Q: The target is the DUF559 domain-containing protein from Candidatus Taylorbacteria, and the binder is a 68-residue minibinder.
Target sequence: MHSRLPYNKKLTQRARAMRTVSTLSEVLLWNQLKKKKLNGLQFYRQFPIHNYIVDFYCKEIKLAIEIDGAIHQTTRKEDTFRQREIESLGVSFLRFRTSEVEKDIGSVLIRIKNFSS
Starting binder sequence: MKEERLQALAARYRRFQAEMQEFIRRYEEGGLSGEAVLRIFDRFERIRANFARAFNALLDDDDEEEAQ

Folding the sequences together gives this model.
Amino acid sequence: MHSRLPYNKKLTQRARAMRTVSTLSEVLLWNQLKKKKLNGLQFYRQFPIHNYIVDFYCKEIKLAIEIDGAIHQTTRKEDTFRQREIESLGVSFLRFRTSEVEKDIGSVLIRIKNFSS
Amino acid sequence: MKEERLQALAARYRRFQAEMQEFIRRYEEGGLSGEAVLRIFDRFERIRANFARAFNALLDDDDEEEAQ
């Protein structure tokens, strides 16, 4: 068995990124959140909090929104630590699957609105 | 008109995404190897970046009044 090159690990990481990051879902949700279109709330894309970047953030209600792709293989441990650390700063999370955003964005918006009420 | 263009671009993206995800599935199952895999990943990443620019251009046209 020839040794596998270190690129196999990097290719696996690239594959995971391609499966989990959906340009379409981010664009669709941002189109609904931009310009304060959802309840007059100001959202930001790719917003830095502490040492992390969240997909969307609203300062007024301290809400981070993340769209999770098919890969949840950021280990649950790493994802849990990241979320707990951000939450310790008073930030709440809503997580949606790519399919929810792309196929049922109305329900996504309702959940965001219900959080802000 | 903007919504129709967004829907058309989204349909093209969904077809690309399906092709990309099928290739990645075969790679992760261990059925793909070799130099061609690297070139295909590079191509997918470039195509994805092109879609991101196209989507953002559509949204930026809508956001002209509220640019930064």
Structures and binding outcomes here all come from computer models; none has been measured.

Q: Round 1 makes four changes to the start. On the binder's first helix, A10I replaces an alanine packed on the target's Leu24. On its second helix, R48I removes an arginine that packs on target Met18 and hydrogen-bonds to the backbone of Ala17, Met18 and Val21. A52K replaces an alanine grazing Thr23, and N56M an asparagine hydrogen-bonded to Arg45. Is this variant a downgrade from the start?

A: No, a predicted upgrade, so all four changes carry forward. Ile10 stays on Leu24, Ile48 keeps Met18 but loses the hydrogen bonds, Lys52 packs on Thr23, and Met56 packs on Val27 and Arg45. Added nonpolar surface probably helps, though the four can't be credited separately.

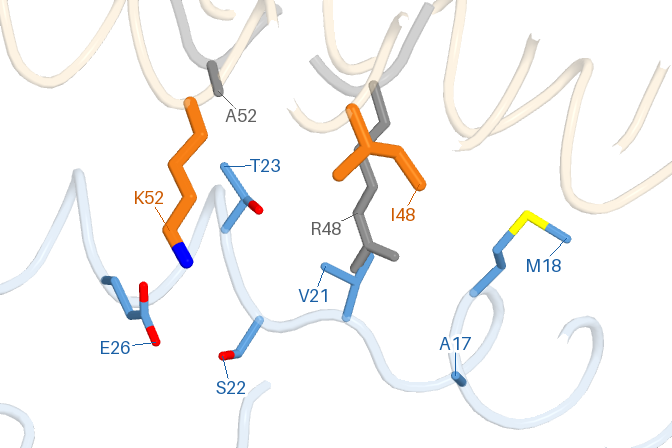
Close-up of R48I and A52K near target residues Ala17, Met18, Val21, Ser22, Thr23 and Glu26, with the old side chains gray, the new ones orange and the target's residues blue. Throughout, dashed lines are the polar contacts of just the one model drawn; the text follows the consensus of the predictions, so the two can differ.

Q: Round 2 changes the current lead with Y27H, F41V, F55H and E65D. Tyr27, on helix 1, packs on target Leu11 and Ala15. On helix 2, Phe41 packs on Leu11, Arg14, Ala15 and Met18, and Phe55 on Thr23 and Val27, while Glu65 has no steady contact. What's this set likely to do to binding?

A: Likely diminish it, by a large margin, so the current lead stays. The model no longer settles on a reliable placement for the binder. A plausible reason is that three aromatic side chains on a greasy surface become smaller or more polar together.

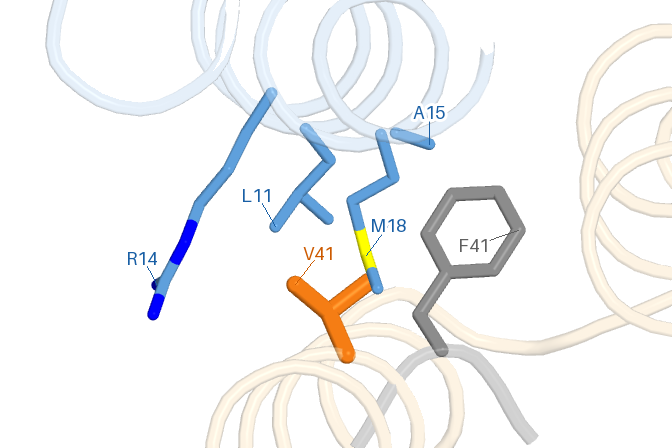
Close-up of F41V near target residues Leu11, Arg14, Ala15 and Met18.

Q: Round 3 pairs L38E with F55M, both on helix 2. Leu38 only grazes target Tyr7, Leu11 and Arg14; Phe55 packs on Thr23 and Val27. In which direction does the pair push binding?

A: Upward, by prediction, and both changes join the current lead. Glu38 packs on Leu11, Met55 keeps Val27 but gives up Thr23, and the binder's Met56 adds contact with Glu26. Methionine is still nonpolar, which may be enough for Val27, but the contacts don't show which change matters.

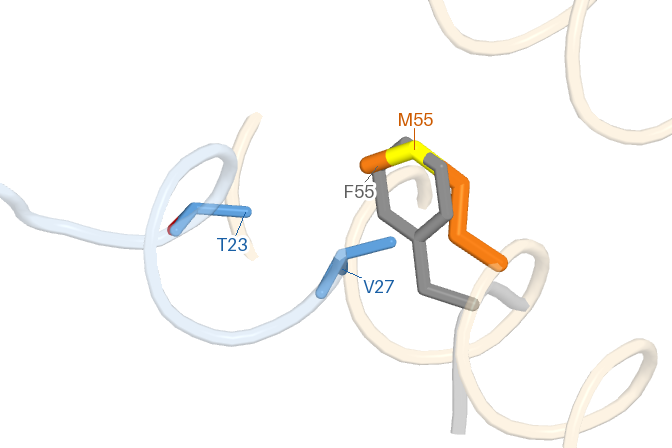
Close-up of F55M near target residues Thr23 and Val27.

Q: Round 4 tries Y27L, E28W and M56L. Tyr27 packs on target Leu11 and Ala15 and hydrogen-bonds to Thr12. Its neighbor Glu28 forms a salt bridge with Arg19. Met56 packs on Glu26, Val27, Trp30 and Arg45. Is this a downgrade from the current lead?

A: Yes, a steep one in the predictions, and the lead stands. Leu27 merely grazes Gln13, Trp28 packs on the target's Arg14, and Leu56 keeps only Val27 and Arg45. Losing both an aromatic ring and a charge pair probably hurts, though the shares can't be separated.

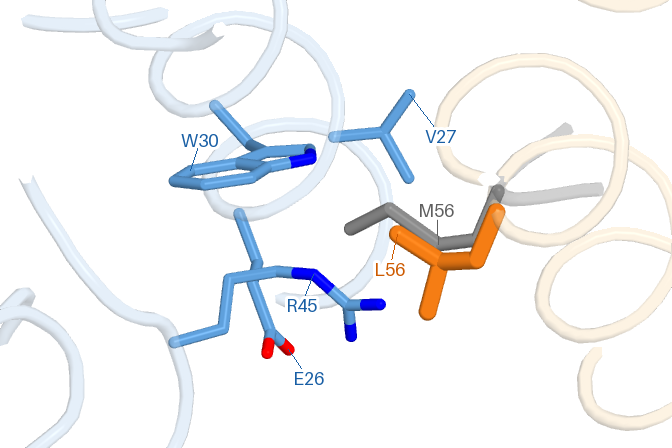
Close-up of M56L near target residues Glu26, Val27, Trp30 and Arg45.

Q: Round 5 makes E45F and I48Y on helix 2. Glu45 has a salt bridge with the target's Arg14 and packs on Met18; Ile48 packs on Val21. What are they likely to do to binding?

A: Likely diminish it, again by a large margin; neither is kept. Phe45 packs on Arg14, Ala17 and Met18, and Tyr48 still packs on Val21, so contact isn't scarce. The missing negative charge opposite Arg14 is a reasonable suspect.

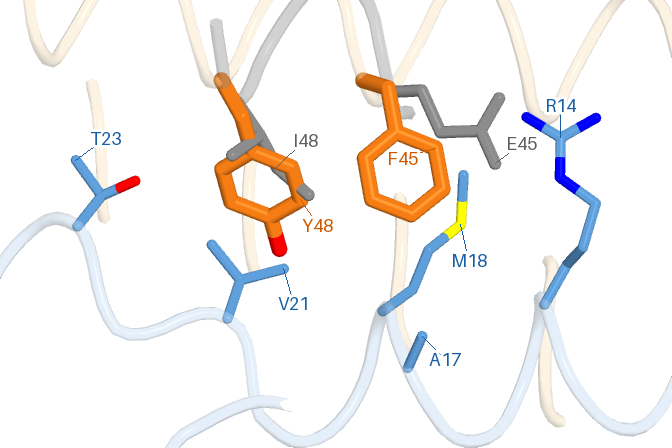
Close-up of E45F and I48Y near target residues Arg14, Ala17, Met18, Val21 and Thr23.

Q: Round 6 moves toward the end of helix 2 with D62F and D63G. Asp62 forms salt bridges with target Lys34 and Lys35, and Asp63 packs on Lys35. In which direction do these push binding?

A: Nowhere much; the prediction stays about level, and the current lead is unchanged. Phe62 and Gly63 each just graze Lys35. The charge pairs at this edge seem to add little, perhaps because lysines there can stay in water.

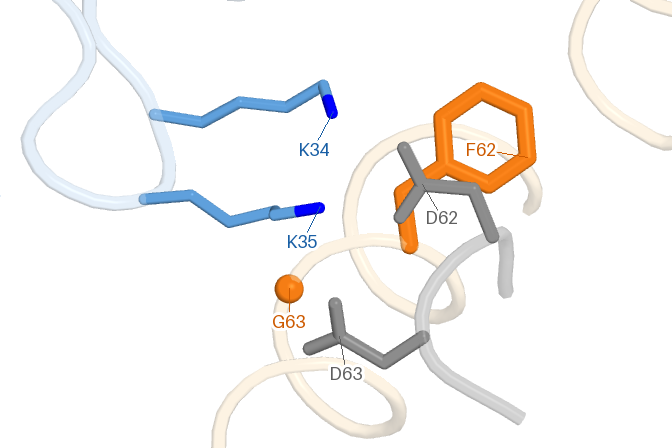
Close-up of D62F and D63G near target residues Lys34 and Lys35.

Q: Round 7 combines Q17R, Y27F and L58V. Gln17, on helix 1, grazes target Val21. Tyr27 packs on Leu11 and Ala15 and hydrogen-bonds to Thr12. Leu58, on helix 2, has no steady contact. Is this a downgrade from the current lead?

A: No, an upgrade by prediction, and all three changes carry forward. Arg17 gains a salt bridge with Glu102, while Phe27 packs on Leu11, Thr12 and Ala15. Val58 still touches nothing steadily. The new charge pair and a ring without a polar group both look favorable, but they arrive together.

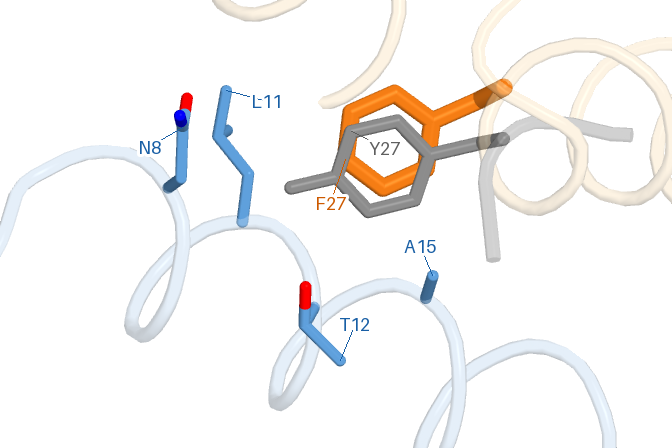
Close-up of Y27F near target residues Asn8, Leu11, Thr12 and Ala15.

Q: Round 8 tries L6K, R17E and I24M on helix 1, plus D62W on helix 2. Leu6 grazes target Val27 and Asn31, Arg17 pairs with Glu102, Ile24 packs on Ala15, Met18 and Arg19, and Asp62 pairs with Lys34. What's this set likely to do to binding?

A: Likely diminish it, and severely; the lead stays. The modelled binder shifts, and Lys6, Glu17 and Trp62 have no steady contacts. Met24 keeps Ala15 and Met18 but loses Arg19. Glu17 would put like charge near Glu102, a likely contributor among four changes.

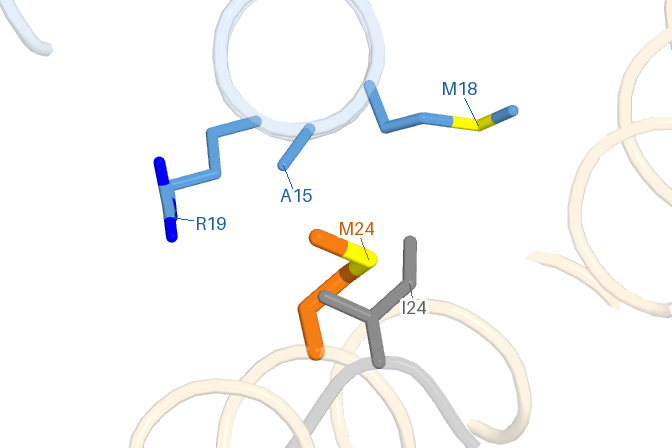
Close-up of I24M near target residues Ala15, Met18 and Arg19.

Q: Round 9 changes Y13Q and E28Q on helix 1, F41Y and D42W on helix 2. Tyr13 packs on target Thr23 and Leu24. Glu28 packs on and pairs with Arg19. Phe41 packs on Leu11, Arg14, Ala15 and Met18, and Asp42 pairs with Arg14. In which direction does this push binding?

A: Sharply downward in the predictions, so nothing is kept. The model finds no dependable placement, leaving no new contacts to read. Removing two negative charges that face arginines is a plausible cause, alongside the altered aromatic positions.

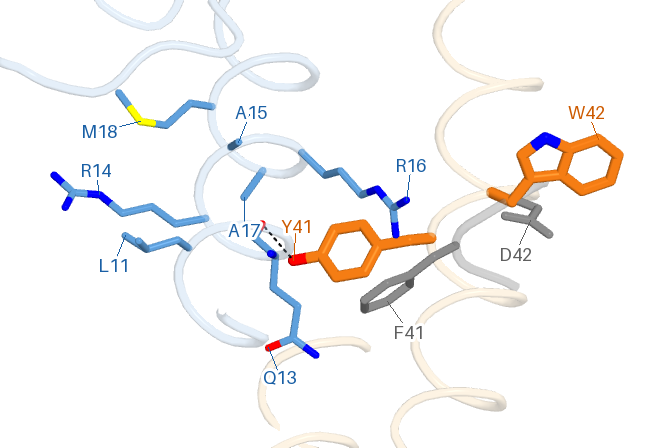
Close-up of F41Y and D42W near target residues Leu11, Gln13, Arg14, Ala15, Arg16, Ala17 and Met18.

Q: Round 10 makes Q21N, S33D and F51H. Gln21, on helix 1, grazes target Arg19. Ser33, in the loop, and Phe51, on helix 2, have no steady contacts. Is this a downgrade from the current lead?

A: No, essentially a lateral move by prediction, and the lead is unchanged. Asn21 still grazes Arg19, and the other two still touch nothing steadily. These positions probably matter little because they hardly meet the target.

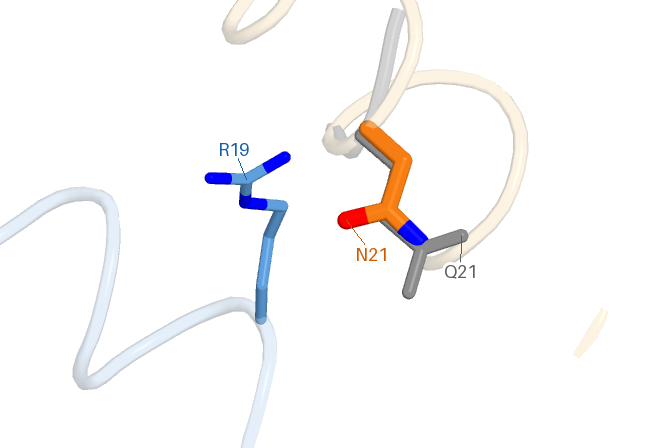
Close-up of Q21N near target residue Arg19.

Q: Round 11 takes E35A, E38D and L59V on helix 2, and E66N in the tail. Glu35 grazes target Tyr7; Glu38 hydrogen-bonds to Tyr7 and packs on it and Leu11. Leu59 packs on Trp30, Asn31 and Lys34, and Glu66 pairs with Lys35. What are these likely to do to binding?

A: Likely nothing much; the lead stays. Ala35 still grazes Tyr7, Asp38 pairs with the target's Arg14, and Asn66 grazes Lys34. Val59 loses Trp30, but its backbone hydrogen-bonds to Lys34. Retained acidity at 38 and a nonpolar 59 may explain the tolerance.

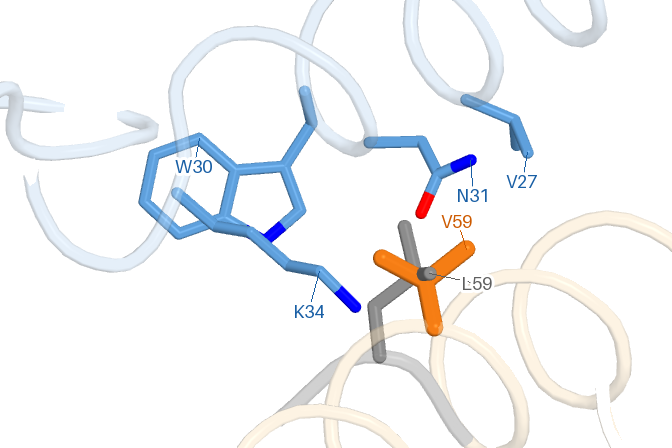
Close-up of L59V near target residues Val27, Trp30, Asn31 and Lys34.

Q: Round 12 tries R17K, F44Y and D62Q. Arg17 pairs with target Glu102, Phe44 on helix 2 packs on Met18, and Asp62 pairs with Lys34. In which direction do they push binding?

A: Downward, plainly though not drastically, in the predictions; the lead stays. Lys17 keeps the salt bridge and Tyr44 keeps Met18, while Gln62 loses Lys34. Since round 6 also lost that last contact at no clear cost, the contacts don't settle the cause.

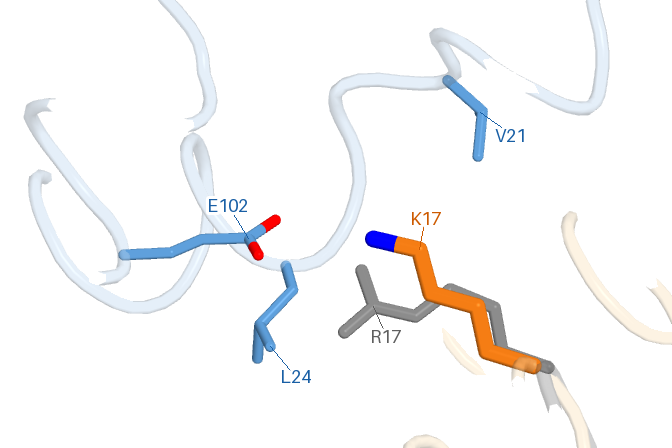
Close-up of R17K near target residues Val21, Leu24 and Glu102.

Q: Round 13 makes L6K, I24Y, E45K and D60L. Leu6 grazes target Val27 and Asn31. Ile24 packs on Ala15, Met18 and Arg19. Glu45 pairs with Arg14 and packs on Met18, and Asp60 grazes Trp30 and Arg45. Is this a downgrade from the current lead?

A: Yes, a large one by prediction, and the lead stands. No trustworthy placement emerges. Lys45 would set positive charge against the target's Arg14, a likely problem, though not isolated from the other changes.

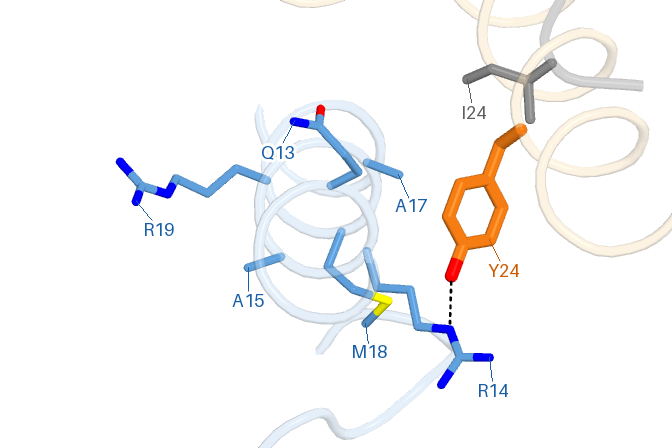
Close-up of I24Y near target residues Gln13, Arg14, Ala15, Ala17, Met18 and Arg19.

Q: Round 14 swaps nonpolar side chains: Y13I, M20F and F27M on helix 1, L59I on helix 2. Tyr13 packs on target Thr23 and Leu24, Met20 on Met18, Phe27 on Leu11, Thr12 and Ala15, and Leu59 on Trp30, Asn31 and Lys34. What's this likely to do to binding?

A: Likely diminish it greatly; the lead stays. Again the model can't place the binder with confidence. Greasiness alone seems insufficient, and the loss of aromatic rings at 13 and 27 may be part of why.

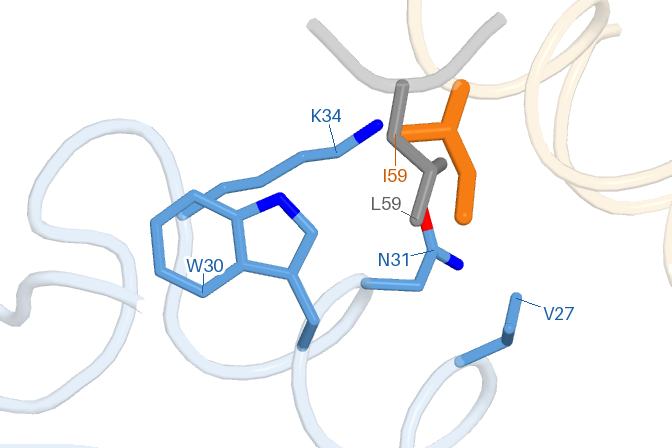
Close-up of L59I near target residues Val27, Trp30, Asn31 and Lys34.

Q: Round 15 tests I24F, F27H and F41W. Ile24 packs on target Ala15, Met18 and Arg19; Phe27 on Leu11, Thr12 and Ala15; Phe41 on Leu11, Arg14, Ala15 and Met18. In which direction do they push binding?

A: Far downward, by prediction; none is kept. The binder shifts: Phe24 just grazes Gln13, His27 has no steady contact, and Trp41 packs on Gln13, Arg16 and Ala17. New salt bridges from Asp42 and Glu45 to Arg16 don't compensate. Altered size and polarity in this greasy patch probably disturb the fit.

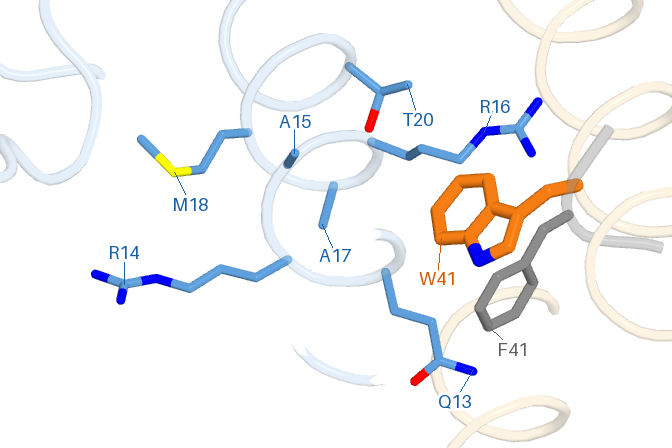
Close-up of F41W near target residues Gln13, Arg14, Ala15, Arg16, Ala17, Met18 and Thr20.

Q: Round 16 makes K2R and R25D on helix 1, where neither old residue has a steady contact. Is this a downgrade from the current lead?

A: No, essentially a lateral move in the predictions, so the lead stays. Arg2 remains without contact. Asp25 gains a salt bridge with target Arg19, but the binder's Glu28 already pairs with that arginine, so a second acid may add little.

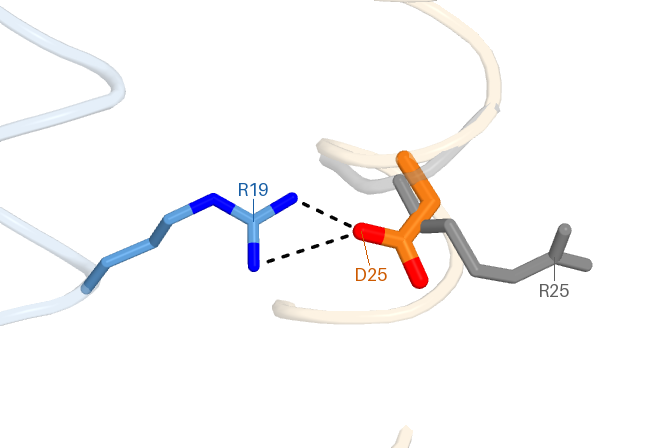
Close-up of R25D near target residue Arg19.

Q: Round 17 combines S33D, E38A and L59A. Ser33 touches nothing steadily. Glu38 hydrogen-bonds to target Tyr7 and packs on it and Leu11; Leu59 packs on Trp30, Asn31 and Lys34. What are these likely to do to binding?

A: Likely nothing much, and the lead is unchanged. Ala38 grazes Leu11 and Arg14, while Ala59 keeps only a backbone hydrogen bond to Lys34. Salt bridges from Asp62 and Asp63 vanish, yet Glu3 and Leu6 gain contact with Asn31, which may offset some loss.

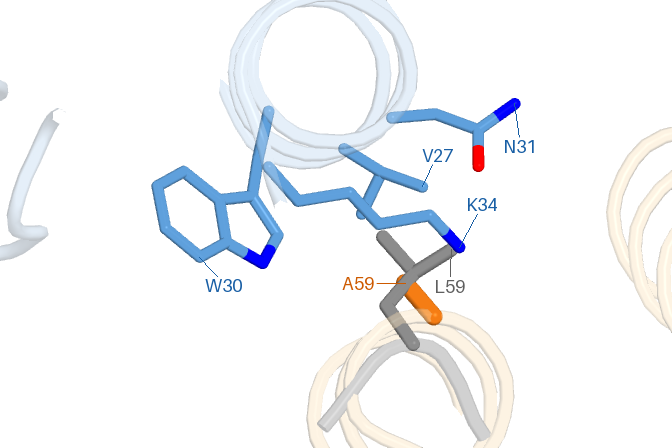
Close-up of L59A near target residues Val27, Trp30, Asn31 and Lys34.

Q: Round 18 makes Y13S, E28I, K52E and D63E. Tyr13 packs on target Thr23 and Leu24, and Glu28 packs on and pairs with Arg19. Lys52 packs on Thr23 and pairs with Glu26, and Asp63 packs on and pairs with Lys35. In which direction do they push binding?

A: Steeply downward in the predictions, with no reliable placement; the lead stays. Glu52 would place like charge near target Glu26, while Ser13 and Ile28 give up a ring and a charge. Any of these could contribute.

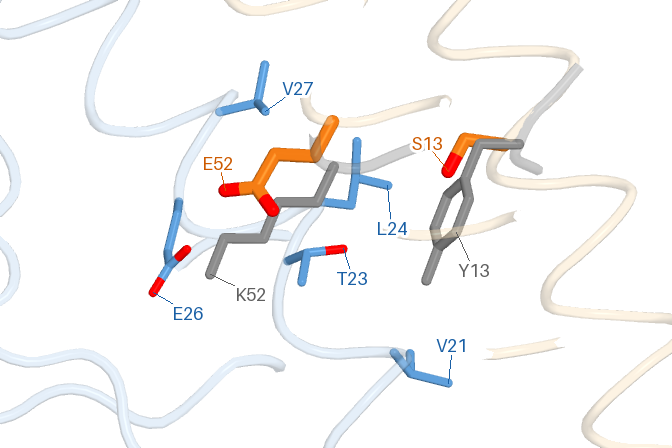
Close-up of K52E and Y13S near target residues Val21, Thr23, Leu24, Glu26 and Val27.

Q: Which design is best overall?

A: The lead set in round 7, predicted to be far better than the start. It carries A10I, Q17R, Y27F, L38E, R48I, A52K, F55M, N56M and L58V.
Final binder sequence: MKEERLQALIARYRRFRAEMQEFIRRFEEGGLSGEAVERIFDRFERIIANFKRAMMAVLDDDDEEEAQ

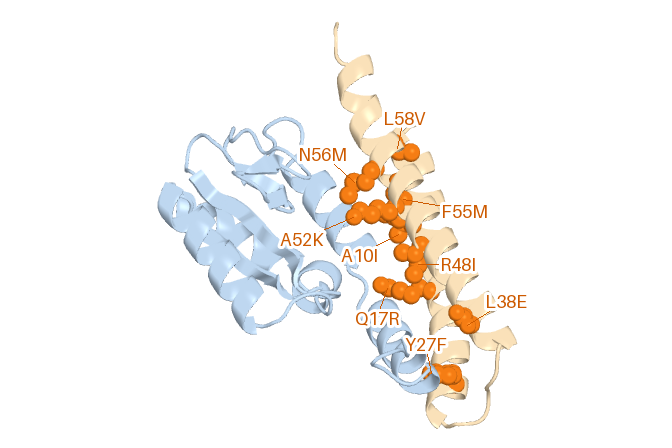
The whole final complex, with the target pale blue, the binder pale orange and the side chains that differ from the start shown as orange spheres.

Q: So what does this target want from a binder?

A: The predictions favor a greasy core ringed by matched charges. Phe27 and Phe41 cover the target's Leu11 and Ala15, Ile24 sits on Ala15 and Met18, and Tyr13 covers Thr23 and Leu24. Every replacement tried at 13, 24 and 41 falls in a losing set, as does every nonaromatic or histidine choice at 27. Met55 and Met56 suit the surface around Val27.

Around that core, keep acids at 28, 42 and 45 to face Arg19 and Arg14, and bases at 17 and 52 to face Glu102 and Glu26. Avoid reversing those charges or putting polar groups into the core. Positions 38 and 59 look forgiving, as do 21, 33 and 51, and the acids at 62 and 63 seem partly dispensable. Most changes were tried in groups, so these are leanings about positions, not proof for any single residue.